Engineer: The surface this binder covers is mostly loops, with some helix alongside, on a protein-glutamate methylesterase from Syntrophoarchaeum.

The target sequence is: MQAERVIAIGASTGGLVALKEILSQLPDNIGAAVIIVQHMPSFIAKSIVTTLNEISKLPVKLAEDGDILEENTVYLAPGGERHVVVENGRIRLVDGDKVNFCRPSVDVMMESIAREFGPRVVGAILTGMGHDGARGIAAIKERGGVTIAQDKVTSAVFGMPKAAIETGKVDHVMPSYRIASAIMDALGGQRYT

The starting minibinder, 89 residues long, is: SLEFLKALSPEEKDRFIDWMAQMIVNELFYEMGFPVTDLSEEEIDAYVAEKARKAIAVFGGGFPDPGRTERIVFERARARLLELKRAAR

This is the structural model for those sequences.
Amino acid sequence: MQAERVIAIGASTGGLVALKEILSQLPDNIGAAVIIVQHMPSFIAKSIVTTLNEISKLPVKLAEDGDILEENTVYLAPGGERHVVVENGRIRLVDGDKVNFCRPSVDVMMESIAREFGPRVVGAILTGMGHDGARGIAAIKERGGVTIAQDKVTSAVFGMPKAAIETGKVDHVMPSYRIASAIMDALGGQRYT
Amino acid sequence: SLEFLKALSPEEKDRFIDWMAQMIVNELFYEMGFPVTDLSEEEIDAYVAEKARKAIAVFGGGFPDPGRTERIVFERARARLLELKRAAR
Repeated sequence: MQAERVIAIGASTGGLVALKEILSQLPDNIGAAVIIVQHMPSFIAKSIVTTLNEISKLPVKLAEDGDILEENTVYLAPGGERHVVVENGRIRLVDGDKVNFCRPSVDVMMESIAREFGPRVVGAILTGMGHDGARGIAAIKERGGVTIAQDKVTSAVFGMPKAAIETGKVDHVMPSYRIASAIMDALGGQRYT
Repeated sequence: SLEFLKALSPEEKDRFIDWMAQMIVNELFYEMGFPVTDLSEEEIDAYVAEKARKAIAVFGGGFPDPGRTERIVFERARARLLELKRAAR
């Protein structure tokens, strides 16, 4: 079923540990699509998908150009030096310059999702070096979405979440073990009470 | 730590080390907010050493000698920053 609600997640250094913790807690009927940009070299992307599928109730796949964005599916951006955007409910892998020294960039992904889905977006910025995702989180908030950042205590590297928080556009700063519940609360909360 | 790192070939491990060094370079540009030419070599060394230590705290378990890997990450990140400093004149 084509998704009308999107969870957008950005991560870098230390991100796999945080992603495993989040995905292990999300139910198989979350009612949204999940899109992840994890900064990584391209040659480990399949290993990351395998690792996440071992603990996720939601199926995880590498994003492919033209994919329909489906509910209850996790799309990991491939590390093929293209950005991930969403257009007309479909994933597009697009060429372009590095953004924040990154390709794929969290900002590029999140800004596109904010434009298309508006208030139906939940954005989360996890541990990582740099500041990629700060613009994206602000764009999500400005379009009425809910925004989350990992806290300092649980971040392996408090760079990306710090930059997101400094925009003034983060609704919730959470330890990694509470981010899944914050996402579910933002999607409607009432579904699991 | 991460099991996929342990399984990488020596060439693949070397490529991952390059990636770690590049991420340190990228973060330093954003934390300082100014051209790298304004930093002394001592300031560059201090920042790179801290970031290399943090990167190895996350990834070091995937390498047979984390201390040696940390030194390589440090030297590569440092070399890239010094090149950028010279080129920015």

Analyst: Every structure and outcome here is a computed view of the interface, with no laboratory measurement behind it. Each variant is built on the incumbent, the best design so far, and compared with it.

Engineer: Tell me plainly whether F29R helps or harms binding.

Analyst: It helps greatly in the prediction, and the variant becomes the incumbent. On the binder's second helix, Arg29 rests against target Phe101 as Phe29 did, while binder Val58 gains target Gly14. A flexible chain with a polar tip may suit this spot better than a ring.

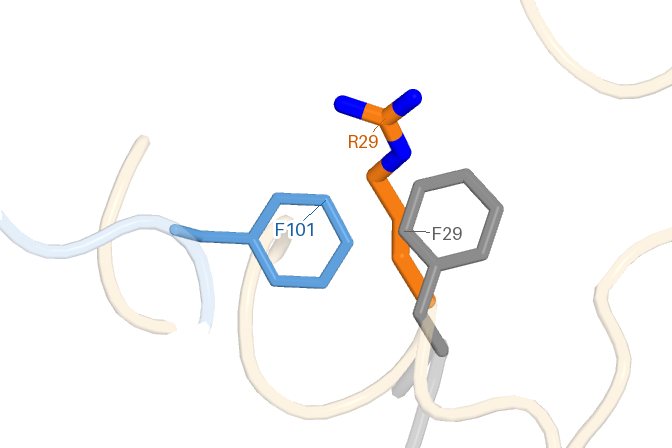
F29R beside target Phe101, with the old side chain gray, the new one orange and the target blue. Here and below, any dashes link polar atoms that lie close in one sampled model; the discussion ignores those that don't recur across predictions.

Engineer: How does Y30Q+V36K affect the favourability of binding?

Analyst: It is predicted to go up, and both mutations carry forward. Binder Tyr30 touched target His131; Gln30 hydrogen-bonds to it and to the target's Asn100 backbone, and also meets Phe101. Binder loop position 36 has no stable contact either way. The hydrogen bonds are a plausible cause, but neither mutation is isolated.

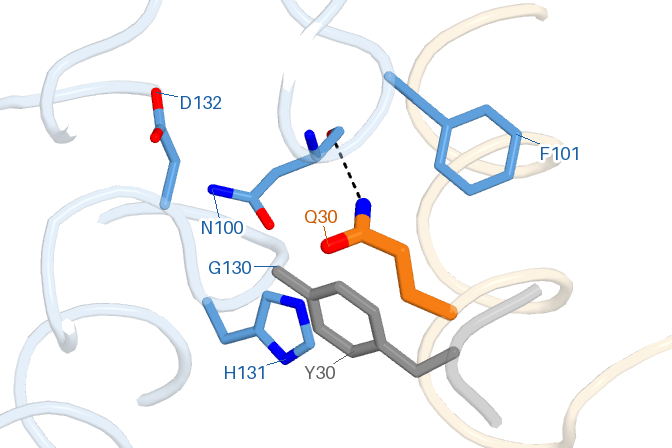
Y30Q among target Asn100, Phe101 and His131.

Engineer: Summarise the binding consequence of N26V.

Analyst: Essentially unaltered predicted binding, so the incumbent stays. Either side chain lies against target Phe101. Binder Gln30 rearranges its hydrogen bonds and binder Lys51 loses target Met129, with no evident net effect.

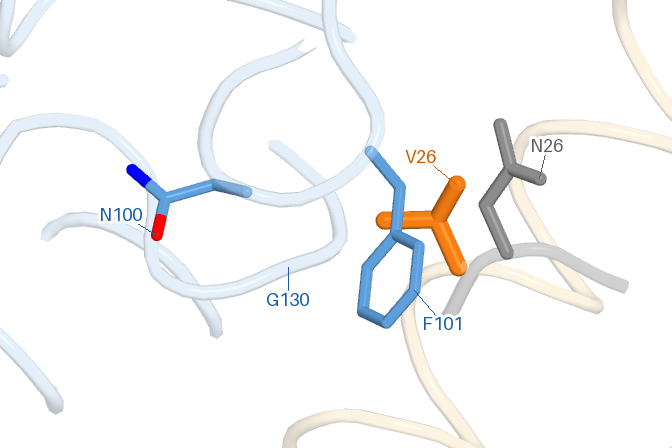
N26V near target Asn100, Phe101 and Gly130.

Engineer: Does E12I+A55S leave binding intact?

Analyst: No, it impairs modelled binding and is set aside. Binder position 12 still meets target Phe43, and position 55, on the third helix, still only grazes target Met129. Binder Leu8 loses Phe43, which may contribute, but neither mutation can be singled out.

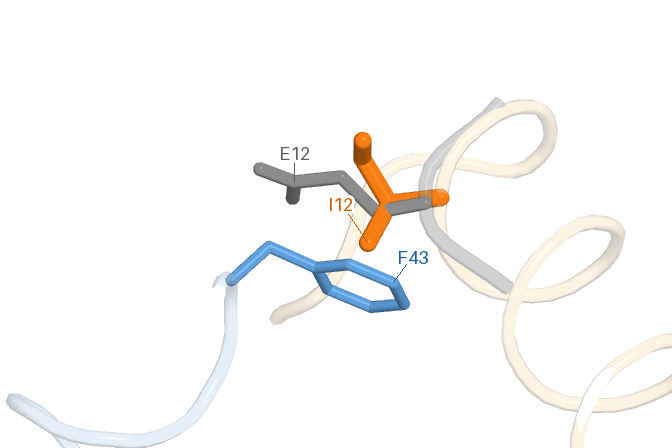
E12I beside target Phe43.

Engineer: Does V58F reduce binding?

Analyst: Yes, predicted binding falls sharply, so valine stays. From the binder's third helix, Val58 fits against target Thr13 and Gly14. Phenylalanine keeps Gly14 but trades Thr13 for Ala156, and binder Lys51 loses target Met129. The ring is probably too bulky to sit so close to this loop.

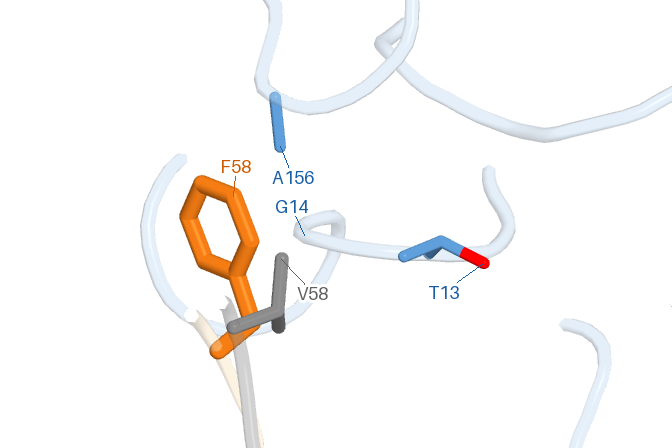
V58F with target Thr13, Gly14 and Ala156.

Engineer: Would leaving A55P off the panel mean missing a better binder?

Analyst: No, it is expected to bind about the same. Proline makes fuller contact with target Met129, but binder Ile24 loses that residue, binder Phe4 loses target Ser47, and binder Gln30 loses its bond to the target's Asn100 backbone. These changes may cancel.

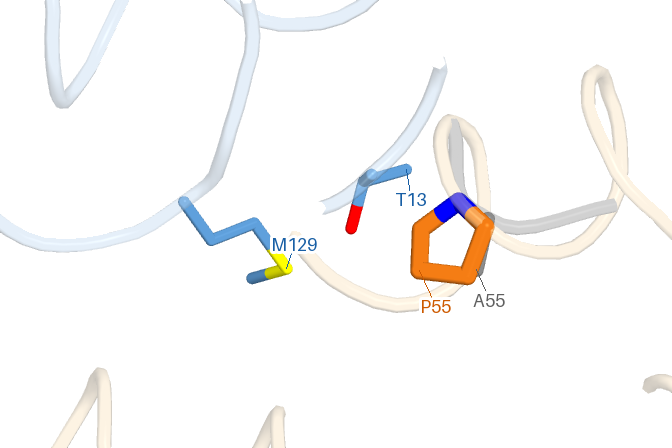
A55P near target Thr13 and Met129.

Engineer: Does E12Y+R29M help or harm?

Analyst: Neither, really, in the prediction, so the incumbent stands. Binder Tyr12 keeps target Phe43, and binder Met29 keeps target Phe101. Position 29 may therefore need flexibility more than charge, although paired mutations can mask each other.

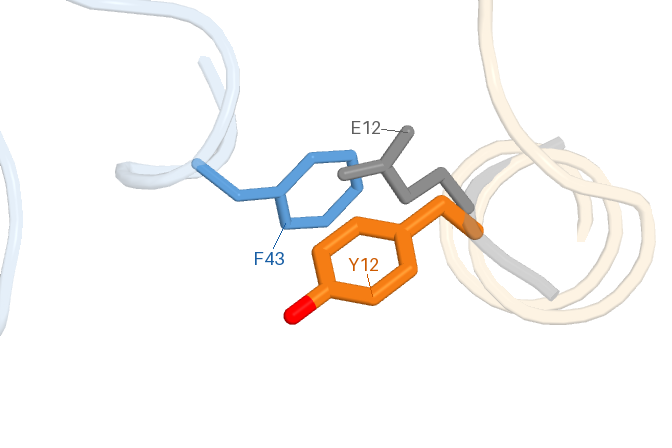
E12Y beside target Phe43.

Engineer: What does E27A do to the thermodynamics of binding?

Analyst: Computed favourability goes up, making this the incumbent. Binder Glu27 touched target Met129 and hydrogen-bonded to the Gly130 backbone. Alanine keeps Met129, binder Glu31 takes over the Gly130 bond, and binder Gln30 switches from the side chain of target His131 to its backbone. A small residue may let its neighbours settle against this loop.

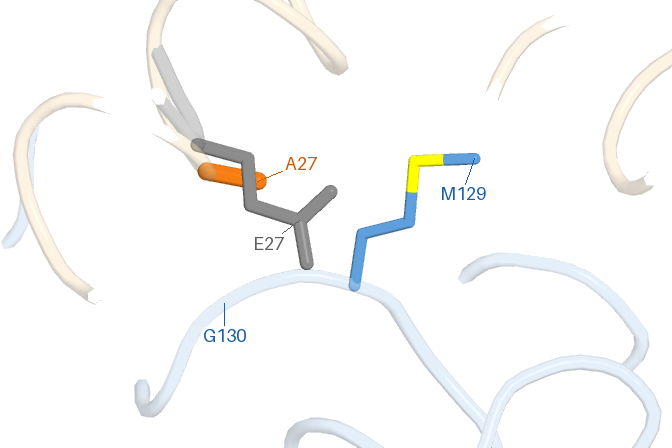
E27A with target Met129 and Gly130.

Engineer: Sum up what F4V means for binding.

Analyst: Little change in predicted binding, and it isn't adopted. On the binder's first helix, Phe4 reaches target Leu16, Ile44, Ser47 and Ile48. Valine retains Ile44 and Ser47, so the ring's extra reach appears dispensable.

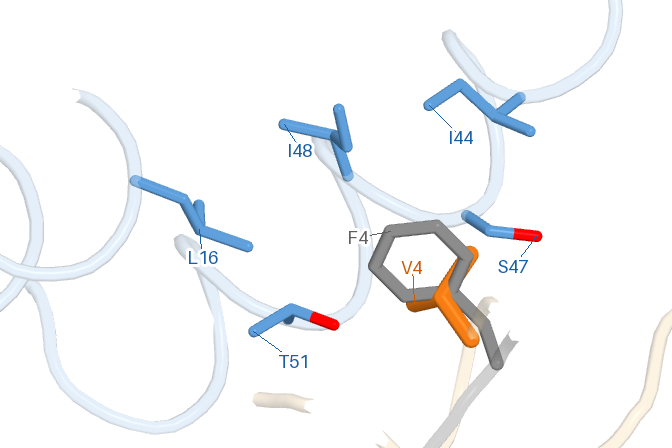
F4V facing target Leu16, Ile44, Ser47 and Ile48.

Engineer: Is binding preserved with R15K+K85R?

Analyst: Yes, modelled binding is essentially untouched, and the incumbent remains. Both swaps conserve positive charge. Binder Lys15 leans on target Phe43 as arginine did, while position 85, on the binder's fourth helix, has no lasting target contact before or after.

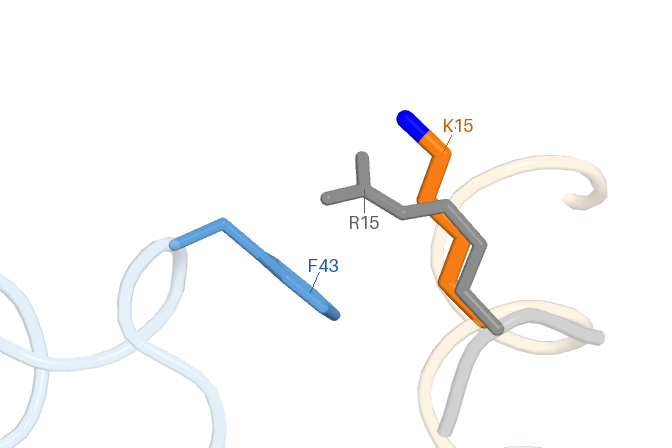
R15K beside target Phe43.

Engineer: Does L2Y+W19R weaken binding?

Analyst: Yes, it greatly reduces predicted binding and is discarded. Binder Trp19 lay across target His39, Met40 and Pro41, while binder Leu2 had no consistent partner. The variant cannot be placed reliably on the target, so its contacts are unknown. Replacing a broad ring with a charge is the likelier cause, though this pair cannot establish that.

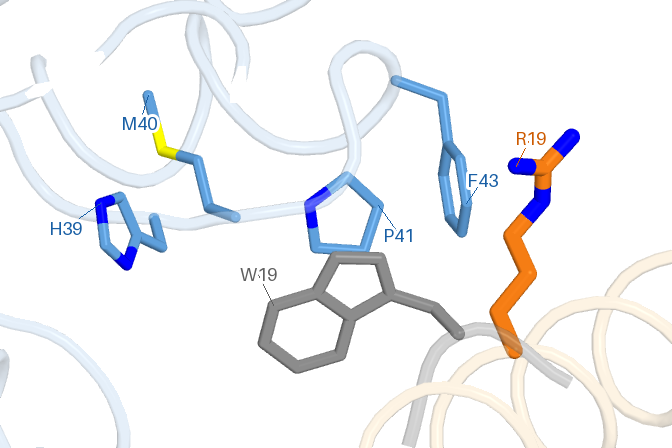
W19R with target His39, Met40, Pro41 and Phe43.

Engineer: If I skip F16V, do I miss a better binder?

Analyst: No, its computed binding is about the same. On the binder's second helix, Phe16 touches target Pro41, whereas valine touches Phe43. One nonpolar contact seems to substitute for another.

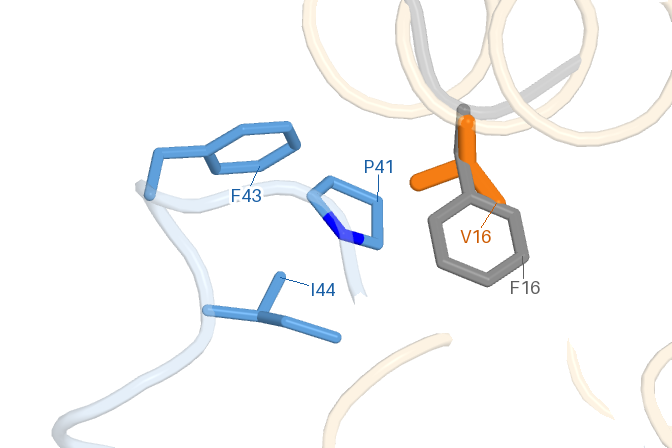
F16V near target Pro41, Phe43 and Ile44.

Engineer: Plainly, does W19L help or harm?

Analyst: It harms predicted binding severely, so tryptophan stays. Binder Leu19 still reaches target Met40 and Pro41 but loses His39. This mutation isolates the position and suggests that hydrophobicity alone is insufficient: the broad indole ring seems necessary to span the loop.

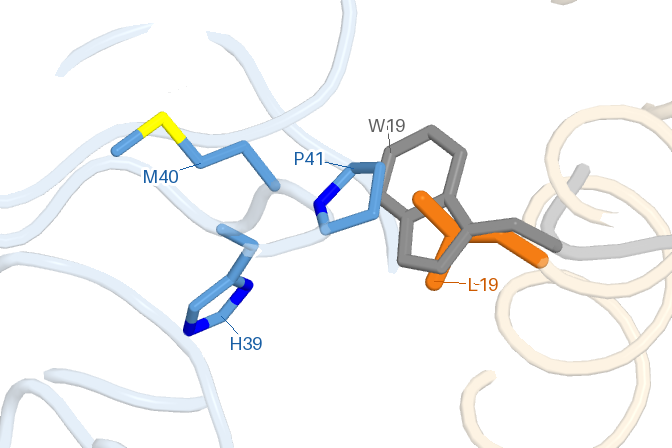
W19L against target His39, Met40 and Pro41.

Engineer: How is the favourability of binding affected by Q30E?

Analyst: It is predicted to be largely unaffected, and glutamine stays. Binder Glu30 keeps the hydrogen bond to the target's His131 backbone, loses the one to Asn100 and adds contact with Gly130. Glutamate has a similar shape but lacks the amide donor, a loss that appears tolerable.

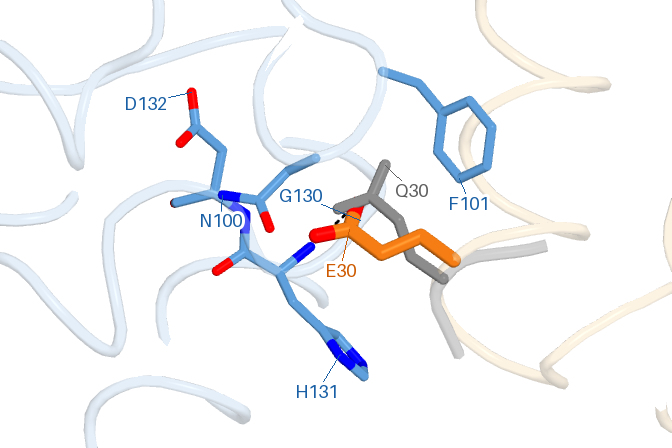
Q30E among target Asn100, Phe101, Gly130 and His131.

Engineer: What is the binding consequence of M23E?

Analyst: Much the same modelled binding, so it isn't kept. Binder Met23 rests on target Met129, while glutamate instead hydrogen-bonds to target Ser12. The polar contact may repay the lost nonpolar one.

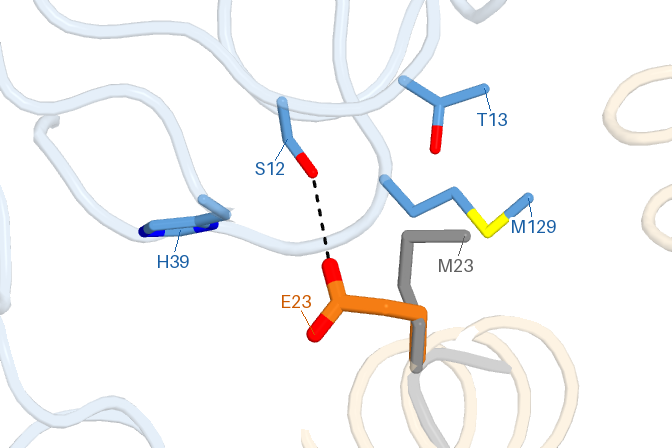
M23E near target Ser12, Thr13, His39 and Met129.

Engineer: Does L2H leave binding intact?

Analyst: Yes, predicted binding barely moves, and the incumbent holds. In the binder's opening loop, histidine reaches target Leu16 where leucine had no regular contact. An added contact need not bring an advantage.

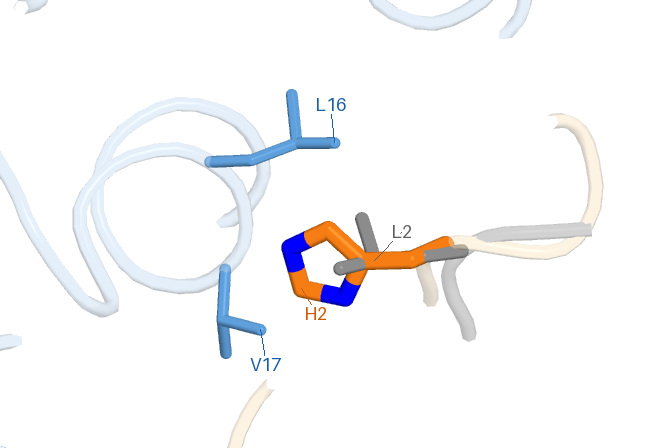
L2H near target Leu16 and Val17.

Engineer: Does R29W reduce binding?

Analyst: Yes, it lowers computed binding, so arginine stays. Both side chains meet target Phe101, so the contacts don't explain the difference. With phenylalanine also behind arginine, and methionine tolerated in a pair, I infer that flexible chains fit here better than rigid rings.

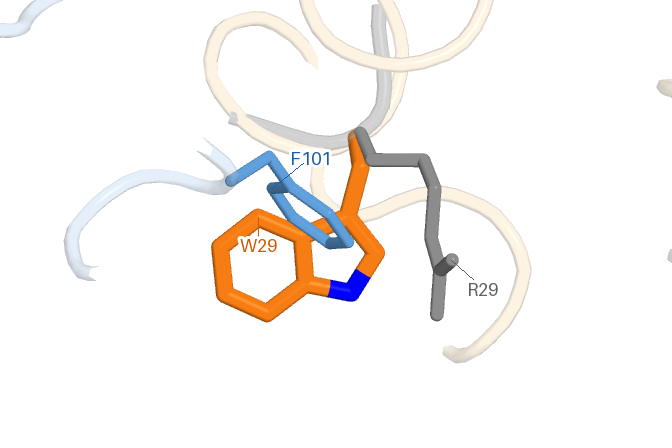
R29W beside target Phe101.

Engineer: Would omitting M23D cost me a better binder?

Analyst: No, it is expected to bind about as well as the incumbent. Aspartate gives up target Met129 for a hydrogen bond to target Thr13. Like glutamate, it finds a polar partner without a clear benefit.

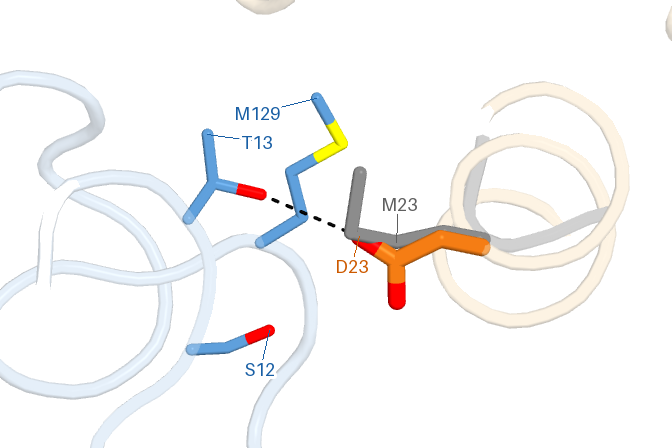
M23D near target Ser12, Thr13 and Met129.

Engineer: Which design is best overall?

Analyst: The one carrying E27A+F29R+Y30Q+V36K. It is predicted to bind far better than the start, with a confidently modelled interface.

Its sequence is: SLEFLKALSPEEKDRFIDWMAQMIVNALRQEMGFPKTDLSEEEIDAYVAEKARKAIAVFGGGFPDPGRTERIVFERARARLLELKRAAR

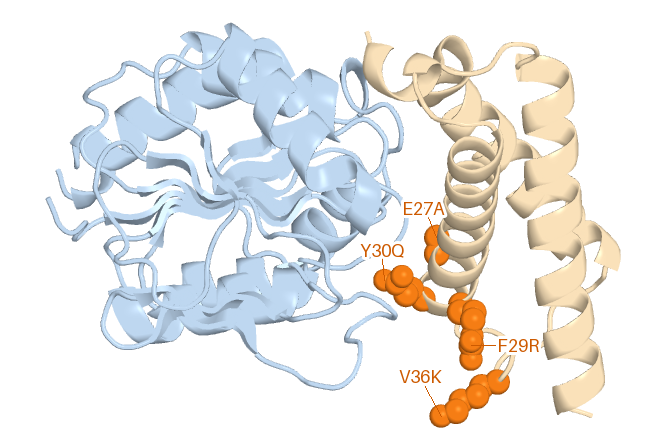
The final complex, with the target pale blue, the binder pale orange and side chains that differ from the start as orange spheres.

Engineer: What does this target want from a binder?

Analyst: The predictions favour tryptophan at binder position 19, spanning target His39, Met40 and Pro41, and a compact valine at 58, against target Thr13 and Gly14. Along the binder's second helix, they favour a small residue at 27 by target Met129 and a flexible one, such as arginine, at 29 by target Phe101. Glutamine or glutamate at binder position 30 and glutamate at 31 supply hydrogen bonds to the target backbone at His131 and Gly130.

Binder positions 2, 4, 15, 16, 23 and 26 each tolerate a substitution. For predicted binding, the things to avoid are aromatic rings at 29, the E12I+A55S combination and, above all, a bulky ring at 58 or the loss of the binder's Trp19.